# Side-chain recognition between a helical minibinder and an archaeal endonuclease

The target was a restriction endonuclease from Archaea, or possibly one domain of it.

Target sequence: MPFYHASETVNVDLIVRRLDRHGRLVCWATEVPLEPVYLTTDRPPCYRGDLLALFEGPSGPSLVGVEVKDWDARVSIPMARDYLRAYGRACQHFYLAANGFAEGLFSVRDLGLFHLDRREVVKAPGTLRPEPSLWRSAVERLLEICDVAFDLPGDPHQTTLPRGA

The site centred on a strand running from R24 to T30. Around it lay helical residues, including D13, V16 and R17 in one group and E144, I145 and C146 in another, and the loop residues E31, R48 and D147. The binder, 81 residues long, addressed this surface with two helices.

Starting binder: SNEEIYRRAAADNEFLEKKYARLQAELEDLRRRLREAEEAGDKDEEEIRWLKKMIAQVLGQLRRAAQKIRENNEIMREAAQ

Predicted complex (target, then binder):
């Protein structure tokens, strides 16, 4: 498992400011767990997203994940697909944020690309299909971290997430 | 067990204290950027509005982190009896 860090040299508010294509920003935070915390004695590692942001758009609330790479490592296509899988369990959209991208990344379906120095989306993301319970858990955790009130659907089996609406 | 509950709360506090320090640094940076934007001769009102919104969100996160640290201290105290 590669180690995971939020960037200390990147002002992530600059990223979020450029993501309003997803709607009105509700809140955002860094280092947000993507899965429920286990209460076992095994203490399994908790996956954390670098940046999660919740937007209120025309189709309802949308959770956007961003993996931030502020150093020179090039993200490979297999790594990008692994990020898409991990974030996509909870998020409707995913961006890789960096200052350089391998050419093949522009062809990866659903992968969004955000250029840090240009402060712009250079490849639009697709719409992912998160698992409703993981989506709700991540949104509720994000809202708690941010101390923000926001109405969500009540029953986990009644999802507002992309049911084809 | 009480010992495991204590260790989990203590570990969470270690994470939260680092996060609190990072949030304070982010707040200082945002406040500096806001002062610079407000002092500019040709003010960018959208930038000022954005920075104020970001400051409010970071302040909320600081408040929540401090509350969670206090809750974890209580958990540790109860588990230690």
């Amino acid at each position: 498992m590669p180690f995971y860090h939020a960037s200390e040299t990147v002002n992530v508010d600059l990223i979020v400011r450029r993501l309003d294509r997803h709607g009105r920003l509700v809140c955002w935070a860094t280092e947000v767990p993507l899965e429920p915390v286990y209460l076992t004695t095994d203490r399994p590692p908790c996956y954390r997203g670098d940046l999660l942001a919740l937007f209120e758009g025309p189709s309802g609330p949308s959770l956007v994940g961003v993996e931030v790479k502020d150093w020179d490592a090039r993200v490979s296509i297999p790594m990008a697909r692994d990020y898409l899988r991990a974030y996509g369990r909870a998020c409707q959209h995913f961006y890789l944020a960096a200052n350089g991208f391998a050419e093949g990344l522009f062809s990866v379906r659903d992968l969004g690309l955000f250029h840090l120095d240009r402060r712009e989306v250079v490849k639009a993301p697709g719409t992912l299909r998160p698992e409703p319970s993981l989506w709700r858990s991540a949104v509720e955790r994000l809202l708690e971290i941010c101390d923000v009130a926001f109405d969500l659907p009540g029953d986990p089996h009644q999802t507002t997430l992309p049911r084809g609406a | 067990s009480n010992e495991e509950i204590y260790r989990r709360a203590a570990a969470d506090n270690e994470f939260l204290e680092k996060k609190y320090a990072r949030l304070q640094a982010e707040l200082e940076d945002l406040r500096r950027r806001l002062r610079e934007a407000e002092e500019a001769g040709d003010k960018d009102e959208e930038e000022i509005r954005w920075l104020k919104k970001m400051i409010a969100q970071v302040l909320g996160q600081l408040r929540r982190a401090a509350q969670k640290i206090r809750e974890n201290n209580e958990i540790m105290r109860e588990a230690a009896q």

All structures, and all judgements of whether binding rose, fell or held, were computed rather than measured. Each design was built on and compared with the reference, the best design up to that point. Substitutions always refer to the binder.

## R7E + R33Q

On the binder's first helix, R7 had no steady contact, while R33 formed a salt bridge with target D13. What the pair produced was much weaker predicted binding, and the complex could not be modelled with confidence. Removing the charge opposite D13 was a plausible cause, although the reversal at position 7 may have contributed.

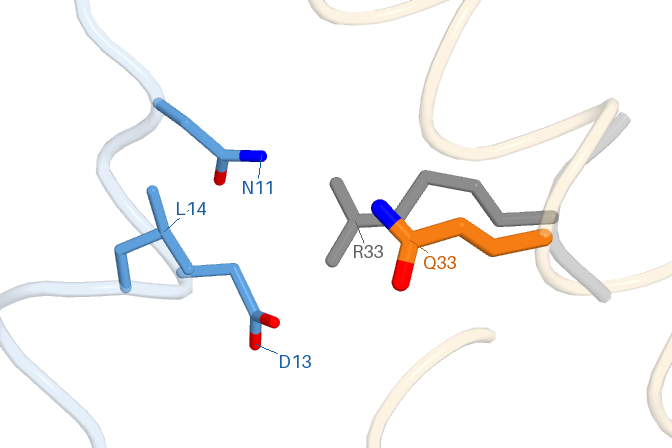
R33Q is shown near target N11, D13 and L14, with the old side chain gray, the new one orange and target residues blue. Only one of the repeated predictions is pictured each time, with dashes for its possible hydrogen bonds; the discussion ignores those that don't recur across predictions.

## E4R + E46R

Binder E4, on the first helix, grazed target T41, and E46, on the second, grazed target R17. The computed verdict was far worse, with no reliable placement of the binder. An arginine at 46 might have repelled R17, but such marginal contacts did little to explain so large a loss.

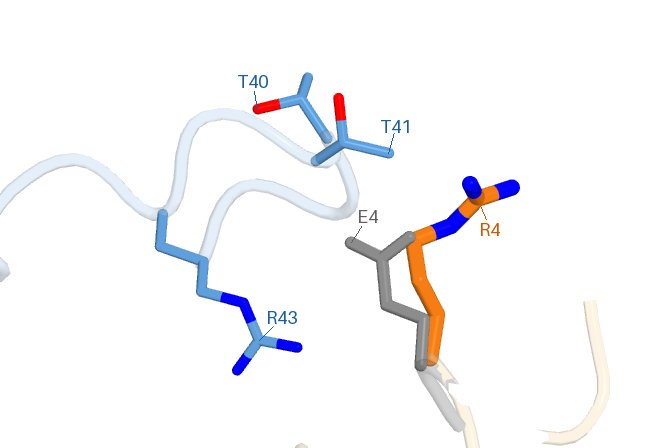
E4R is overlaid on the reference pose beside target T40, T41 and R43.

## E4D + K19E

Binder E4 lay at the fringe by target T41, and K19, also on the first helix, brushed target T30 and I145. Predicted binding fell steeply, and no dependable pose emerged. E4D preserved charge, whereas K19E put an acid near target E31, which suggested repulsion without singling out either substitution.

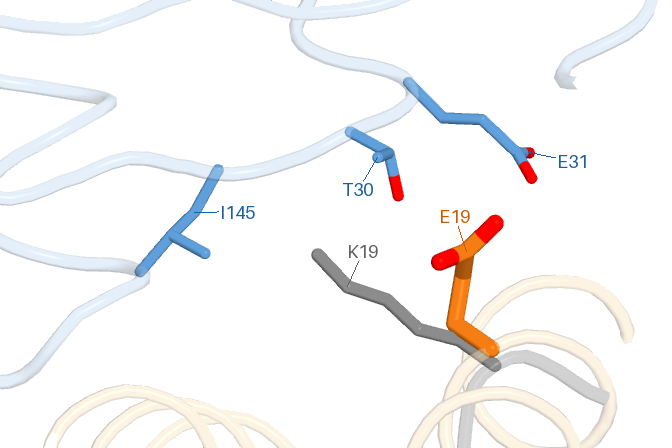
K19E is superimposed on the reference pose near target T30, E31 and I145.

## M54L + Q61M

On the second helix, M54 rested against target D13 and W28. Binder Q61 hydrogen-bonded to the W28 backbone and packed against I145 and C146. So edited, the binder was expected to bind far less strongly, and its position became uncertain. Methionine could not reproduce the glutamine's hydrogen bond, and branched leucine may have fitted less easily at 54.

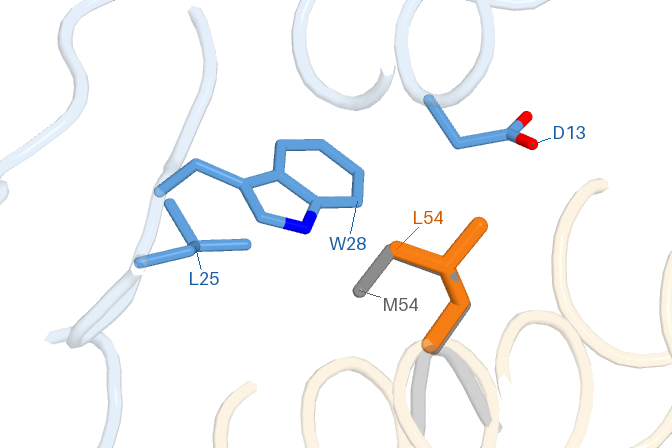
M54L is laid onto the reference pose among target D13, L25 and W28.

## Q57N

Binder Q57, on the second helix, hydrogen-bonded to the backbone of target V26 and W28 and lay against C27. Shortening it by one methylene produced tighter predicted binding. Asparagine gave up the V26 bond, kept the W28 bond and packed against both C27 and W28, while binder K53 gained packing with target L25. The shorter amide probably let the helix sit more snugly on the strand. This design became the reference.

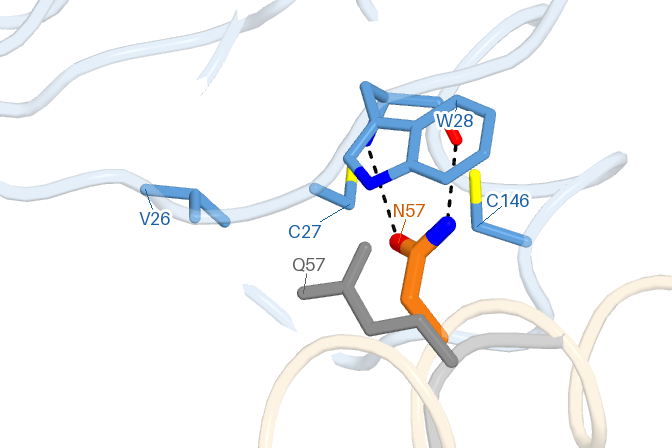
Q57N is shown with target V26, C27, W28 and C146.

## F15E + Q61V

Binder F15, on the first helix, packed against target E31 and R48. Q61 bonded to the target's W28 backbone and, in the new reference, touched A29, I145 and C146. The prediction was much worse, and the binder adopted a different pose. E15 found no lasting partner, and V61 lay against target E31 instead. Losing an aromatic surface and a backbone hydrogen bond together may have left the original arrangement too little support.

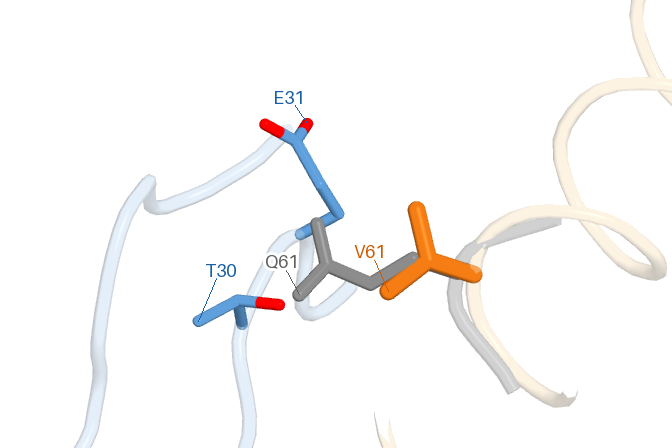
Q61V is shown near target T30 and E31, with the old binder laid onto the new pose.

## K68Y

Binder K68, farther along the second helix, had no persistent contact with the target. With tyrosine there, computed binding stayed about level. Y68 packed against target E144 and hydrogen-bonded to it, but a bond at an exposed edge competes with water and may have yielded little. The substitution was not kept.

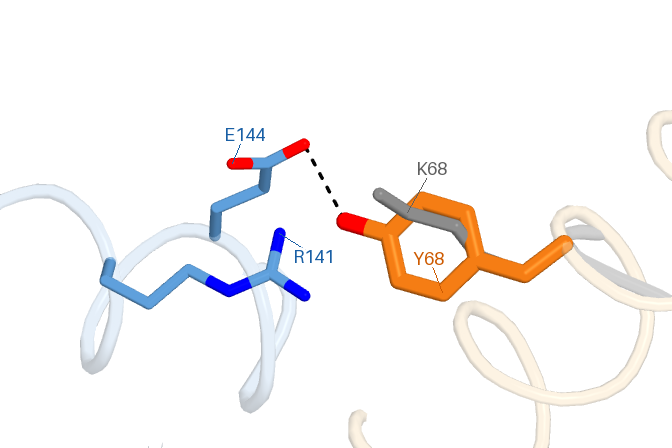
K68Y is shown beside target R141 and E144.

## W50D

Binder W50, on the second helix, covered target V16, R17 and L25. With aspartate in its place, the binder was predicted to hold the target far less strongly. D50 made a salt bridge with R17 but no longer reached V16 or L25. Binder K53 lost its hold on L25, K19 lost a hydrogen bond to the target's T30 backbone, and binder R33 came close to the like-charged R17. An ion pair apparently could not replace the indole's broad nonpolar cover.

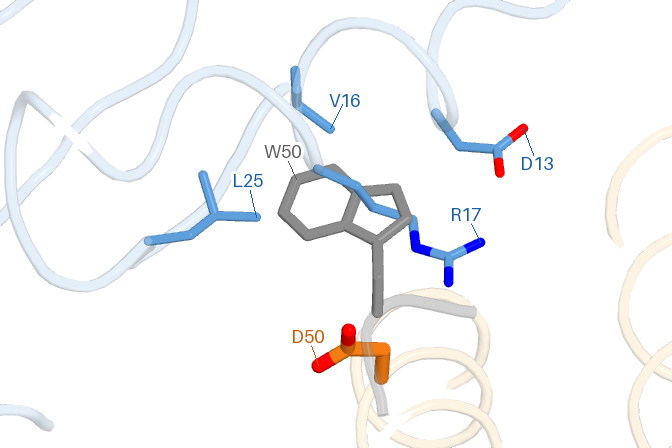
W50D is shown with target D13, V16, R17 and L25.

## E26W

Binder E26, on the first helix, touched target T9 and sat near the similarly charged D13. Tryptophan left predicted binding essentially unaltered. W26 spread across target V12, D13, W28 and T30 and hydrogen-bonded to D13. Why neither this larger footprint nor relief of the repulsion brought a gain was unclear from the contacts, and the reference stood.

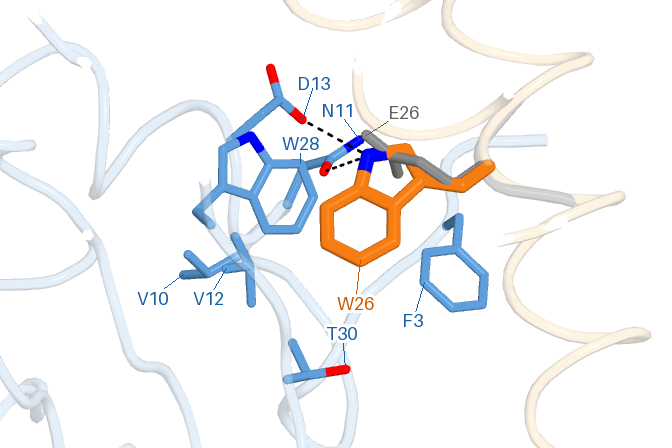
E26W is shown among target F3, V10, N11, V12, D13, W28 and T30.

## N57K

Binder N57 nestled against target C27 and W28 and bonded to the W28 backbone. The computed call on lysine was far worse, and no credible pose was found. A long, charged side chain was probably hard to accommodate where neutral amides had met the strand.

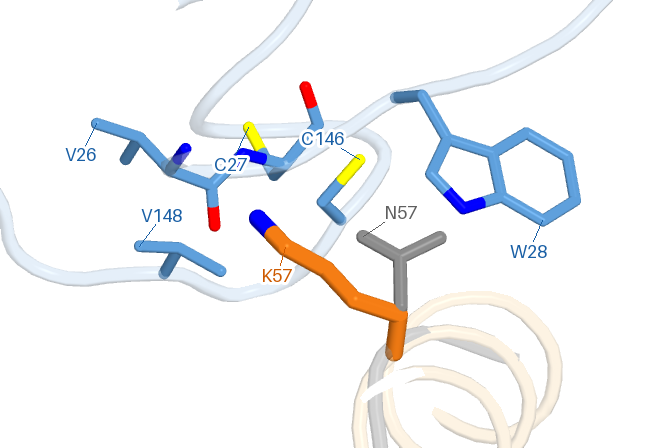
N57K is overlaid on the reference pose near target V26, C27, W28, C146 and V148.

## M54Q

Binder M54 leaned on target D13 and W28. With glutamine, predicted binding held roughly steady. Q54 kept the D13 contact and replaced packing on W28 with a hydrogen bond. Binder W50 gained contact with D13, while K53 stopped packing on target L25. An unbranched side chain of similar length seemed an even exchange, and methionine was retained.

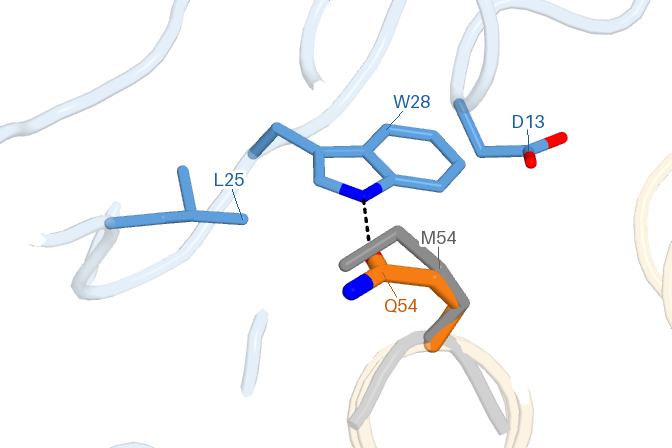
M54Q is shown with target D13, L25 and W28.

## Q61W + R64K

Binder Q61 bridged the target's W28 backbone and the I145 and C146 patch. A turn later, R64 packed against target E144, I145 and D147, engaging E144 through a salt bridge and a backbone hydrogen bond. The edited binder was expected to bind much less strongly and could not be placed confidently. A bulky indole replacing the amide was the likelier cause, since lysine preserved the charge at 64, but neither was tested alone.

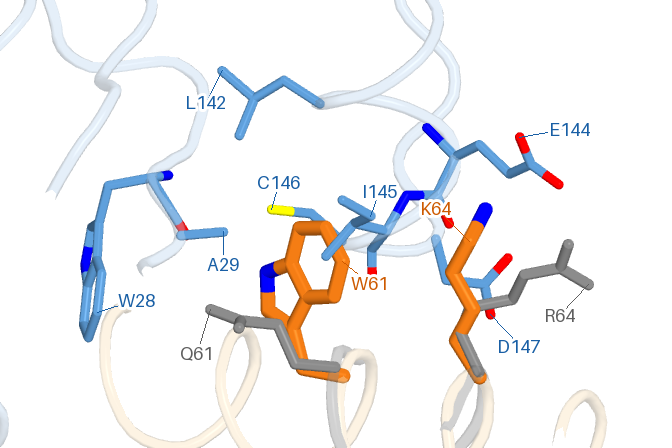
Q61W + R64K is laid onto the reference pose near target W28, A29, L142, E144, I145, C146 and D147.

## N57D + Q61A

Binder N57 and Q61 both hydrogen-bonded to the backbone of target W28. Replacing them together produced far weaker predicted binding and an unresolved pose. Aspartate matches asparagine in size but lacks its donor group, and alanine has no polar side chain, so the strand probably lost its partners at both positions.

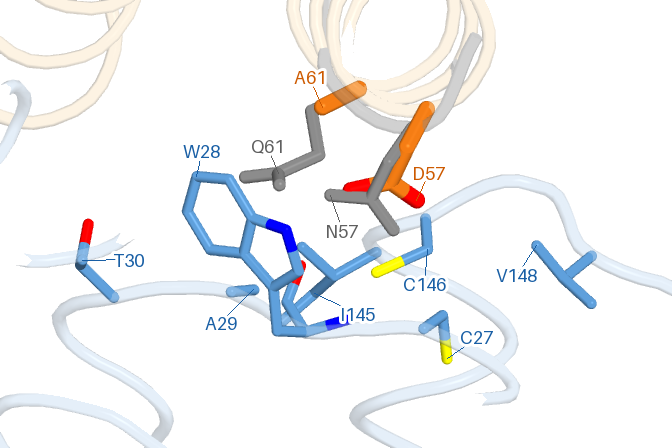
N57D + Q61A is superimposed on the reference pose with target C27, W28, A29, T30, I145, C146 and V148.

## R64H

Binder R64 paired with target E144 and also touched I145 and D147. The prediction for histidine was no appreciable difference. H64 kept the packing on E144 and I145 without the salt bridge or backbone bond, and binder W50 picked up contact with target D13. Packing therefore seemed to matter more here than charge. The reference did not change.

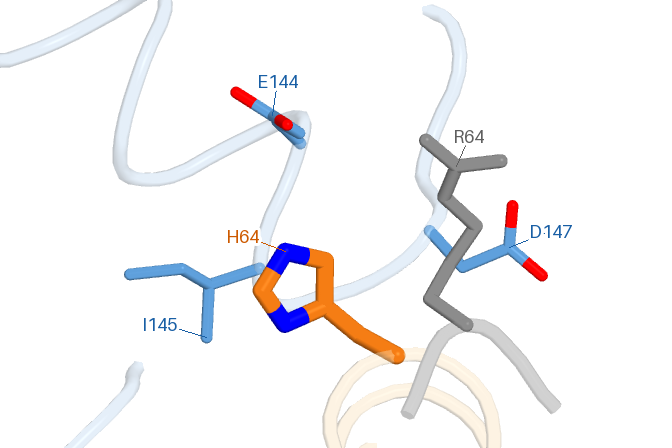
R64H is shown beside target E144, I145 and D147.

## E46D + G60K

Binder E46 only skimmed target R17, and G60, on the same helix, lay in slight contact with target I145, C146 and D147. Modelled binding dropped sharply. D46 remained marginal, while K60 pressed against C146. Binder K53, N57 and Q61 lost packing on target L25, C27 and C146, respectively, suggesting that a side chain at 60 had wedged the helix away.

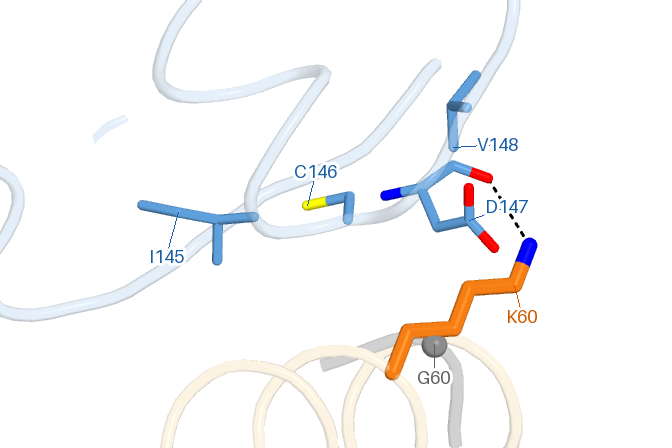
G60K is shown with target I145, C146, D147 and V148.

## E26R + G60L

Binder E26 lay by target T9 and D13, and G60 faced the target's I145 to D147 segment. This version was predicted to bind less strongly. R26 bonded to the backbone of target S7 and V10 and packed on W28, L60 met D147, and binder R22 reached target E8. However, K53 lost its packing and hydrogen bond with target L25, and N57 slipped off C27. The resemblance to the G60K design pointed to bulk at 60, although the effect of R26 could not be separated.

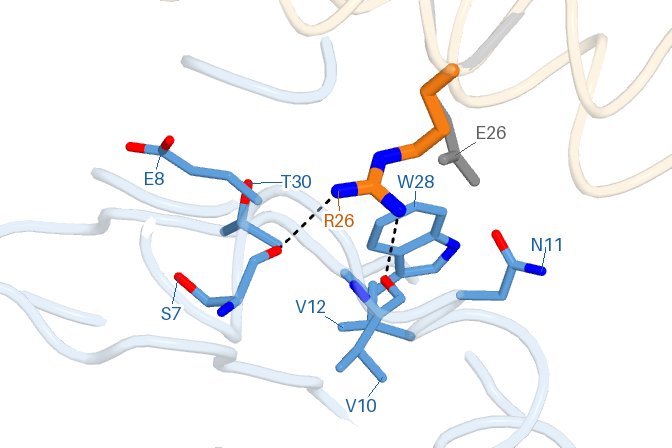
E26R is shown among target S7, E8, V10, N11, V12, W28 and T30.

## E26K + R64Y

Binder E26 touched target T9 and placed a negative charge near D13, while R64 was salt-bridged to target E144. Together the substitutions produced tighter predicted binding. K26 packed against D13, formed a salt bridge with it and hydrogen-bonded to target N11. Y64 lay against E144 and I145, much as histidine had. Turning repulsion into attraction at D13 was an appealing explanation, but the gain could be assigned only to the pair. Both were carried into the new reference.

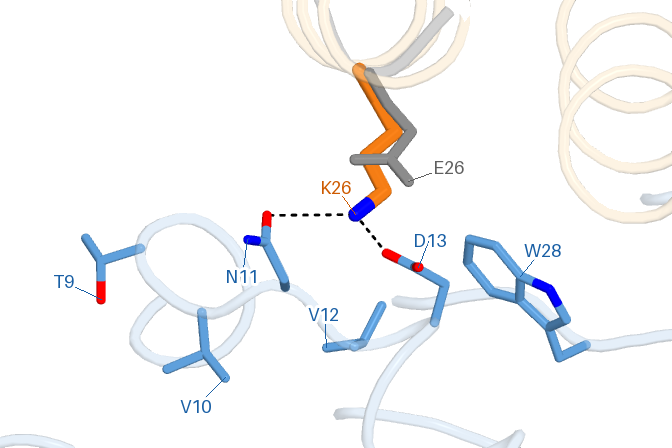
E26K is shown with target T9, V10, N11, V12, D13 and W28.

## E46Q

Binder E46 still made only glancing contact with target R17. The computed verdict on glutamine was about the same. Q46 grazed R17 just as lightly, suggesting that the negative charge had contributed little. The substitution was not adopted.

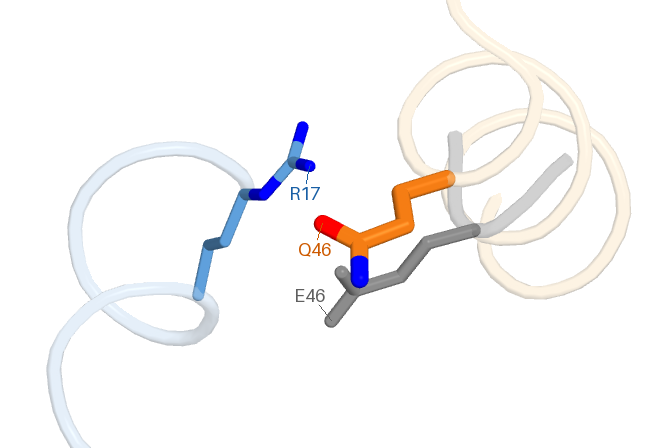
E46Q is shown beside target R17.

## What the target asked of a binder

The best design overall carried E26K + Q57N + R64Y. It was predicted to bind better than the starting design, through a confidently modelled interface.

Final binder: SNEEIYRRAAADNEFLEKKYARLQAKLEDLRRRLREAEEAGDKDEEEIRWLKKMIANVLGQLRYAAQKIRENNEIMREAAQ

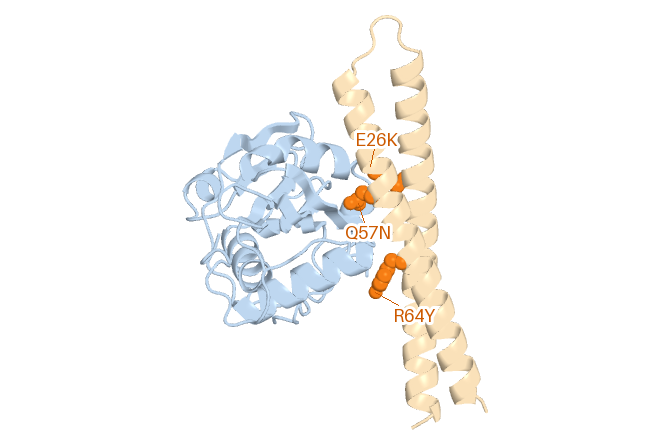
The final complex is shown with the target pale blue, the binder pale orange and the side chains that differ from the start as orange spheres.

The predictions favored a second helix seated closely on the target strand. They called for a large nonpolar side chain such as tryptophan at binder position 50, covering target V16, R17 and L25, and for neutral amides facing the W28 backbone: asparagine at 57 and glutamine at 61. Glycine at 60 appeared to allow the close approach, though the evidence for 60 and 61 came only from paired substitutions. Methionine or glutamine served at 54, and position 64 accepted arginine or a ring against target E144 and I145.

Around this core, the favored design placed K26 and R33 opposite target D13, with binder E47, R22 and R63 paired to target R17, E31 and D147, respectively. Binder F15 rested on target E31 and R48, and K19 bonded to the T30 backbone. The predictions argued against aspartate at 50, charge at 57, bulk at 60 and loss of the amide at 61, while extra contacts at the rim, such as those of W26 or Y68, brought no evident gain on their own.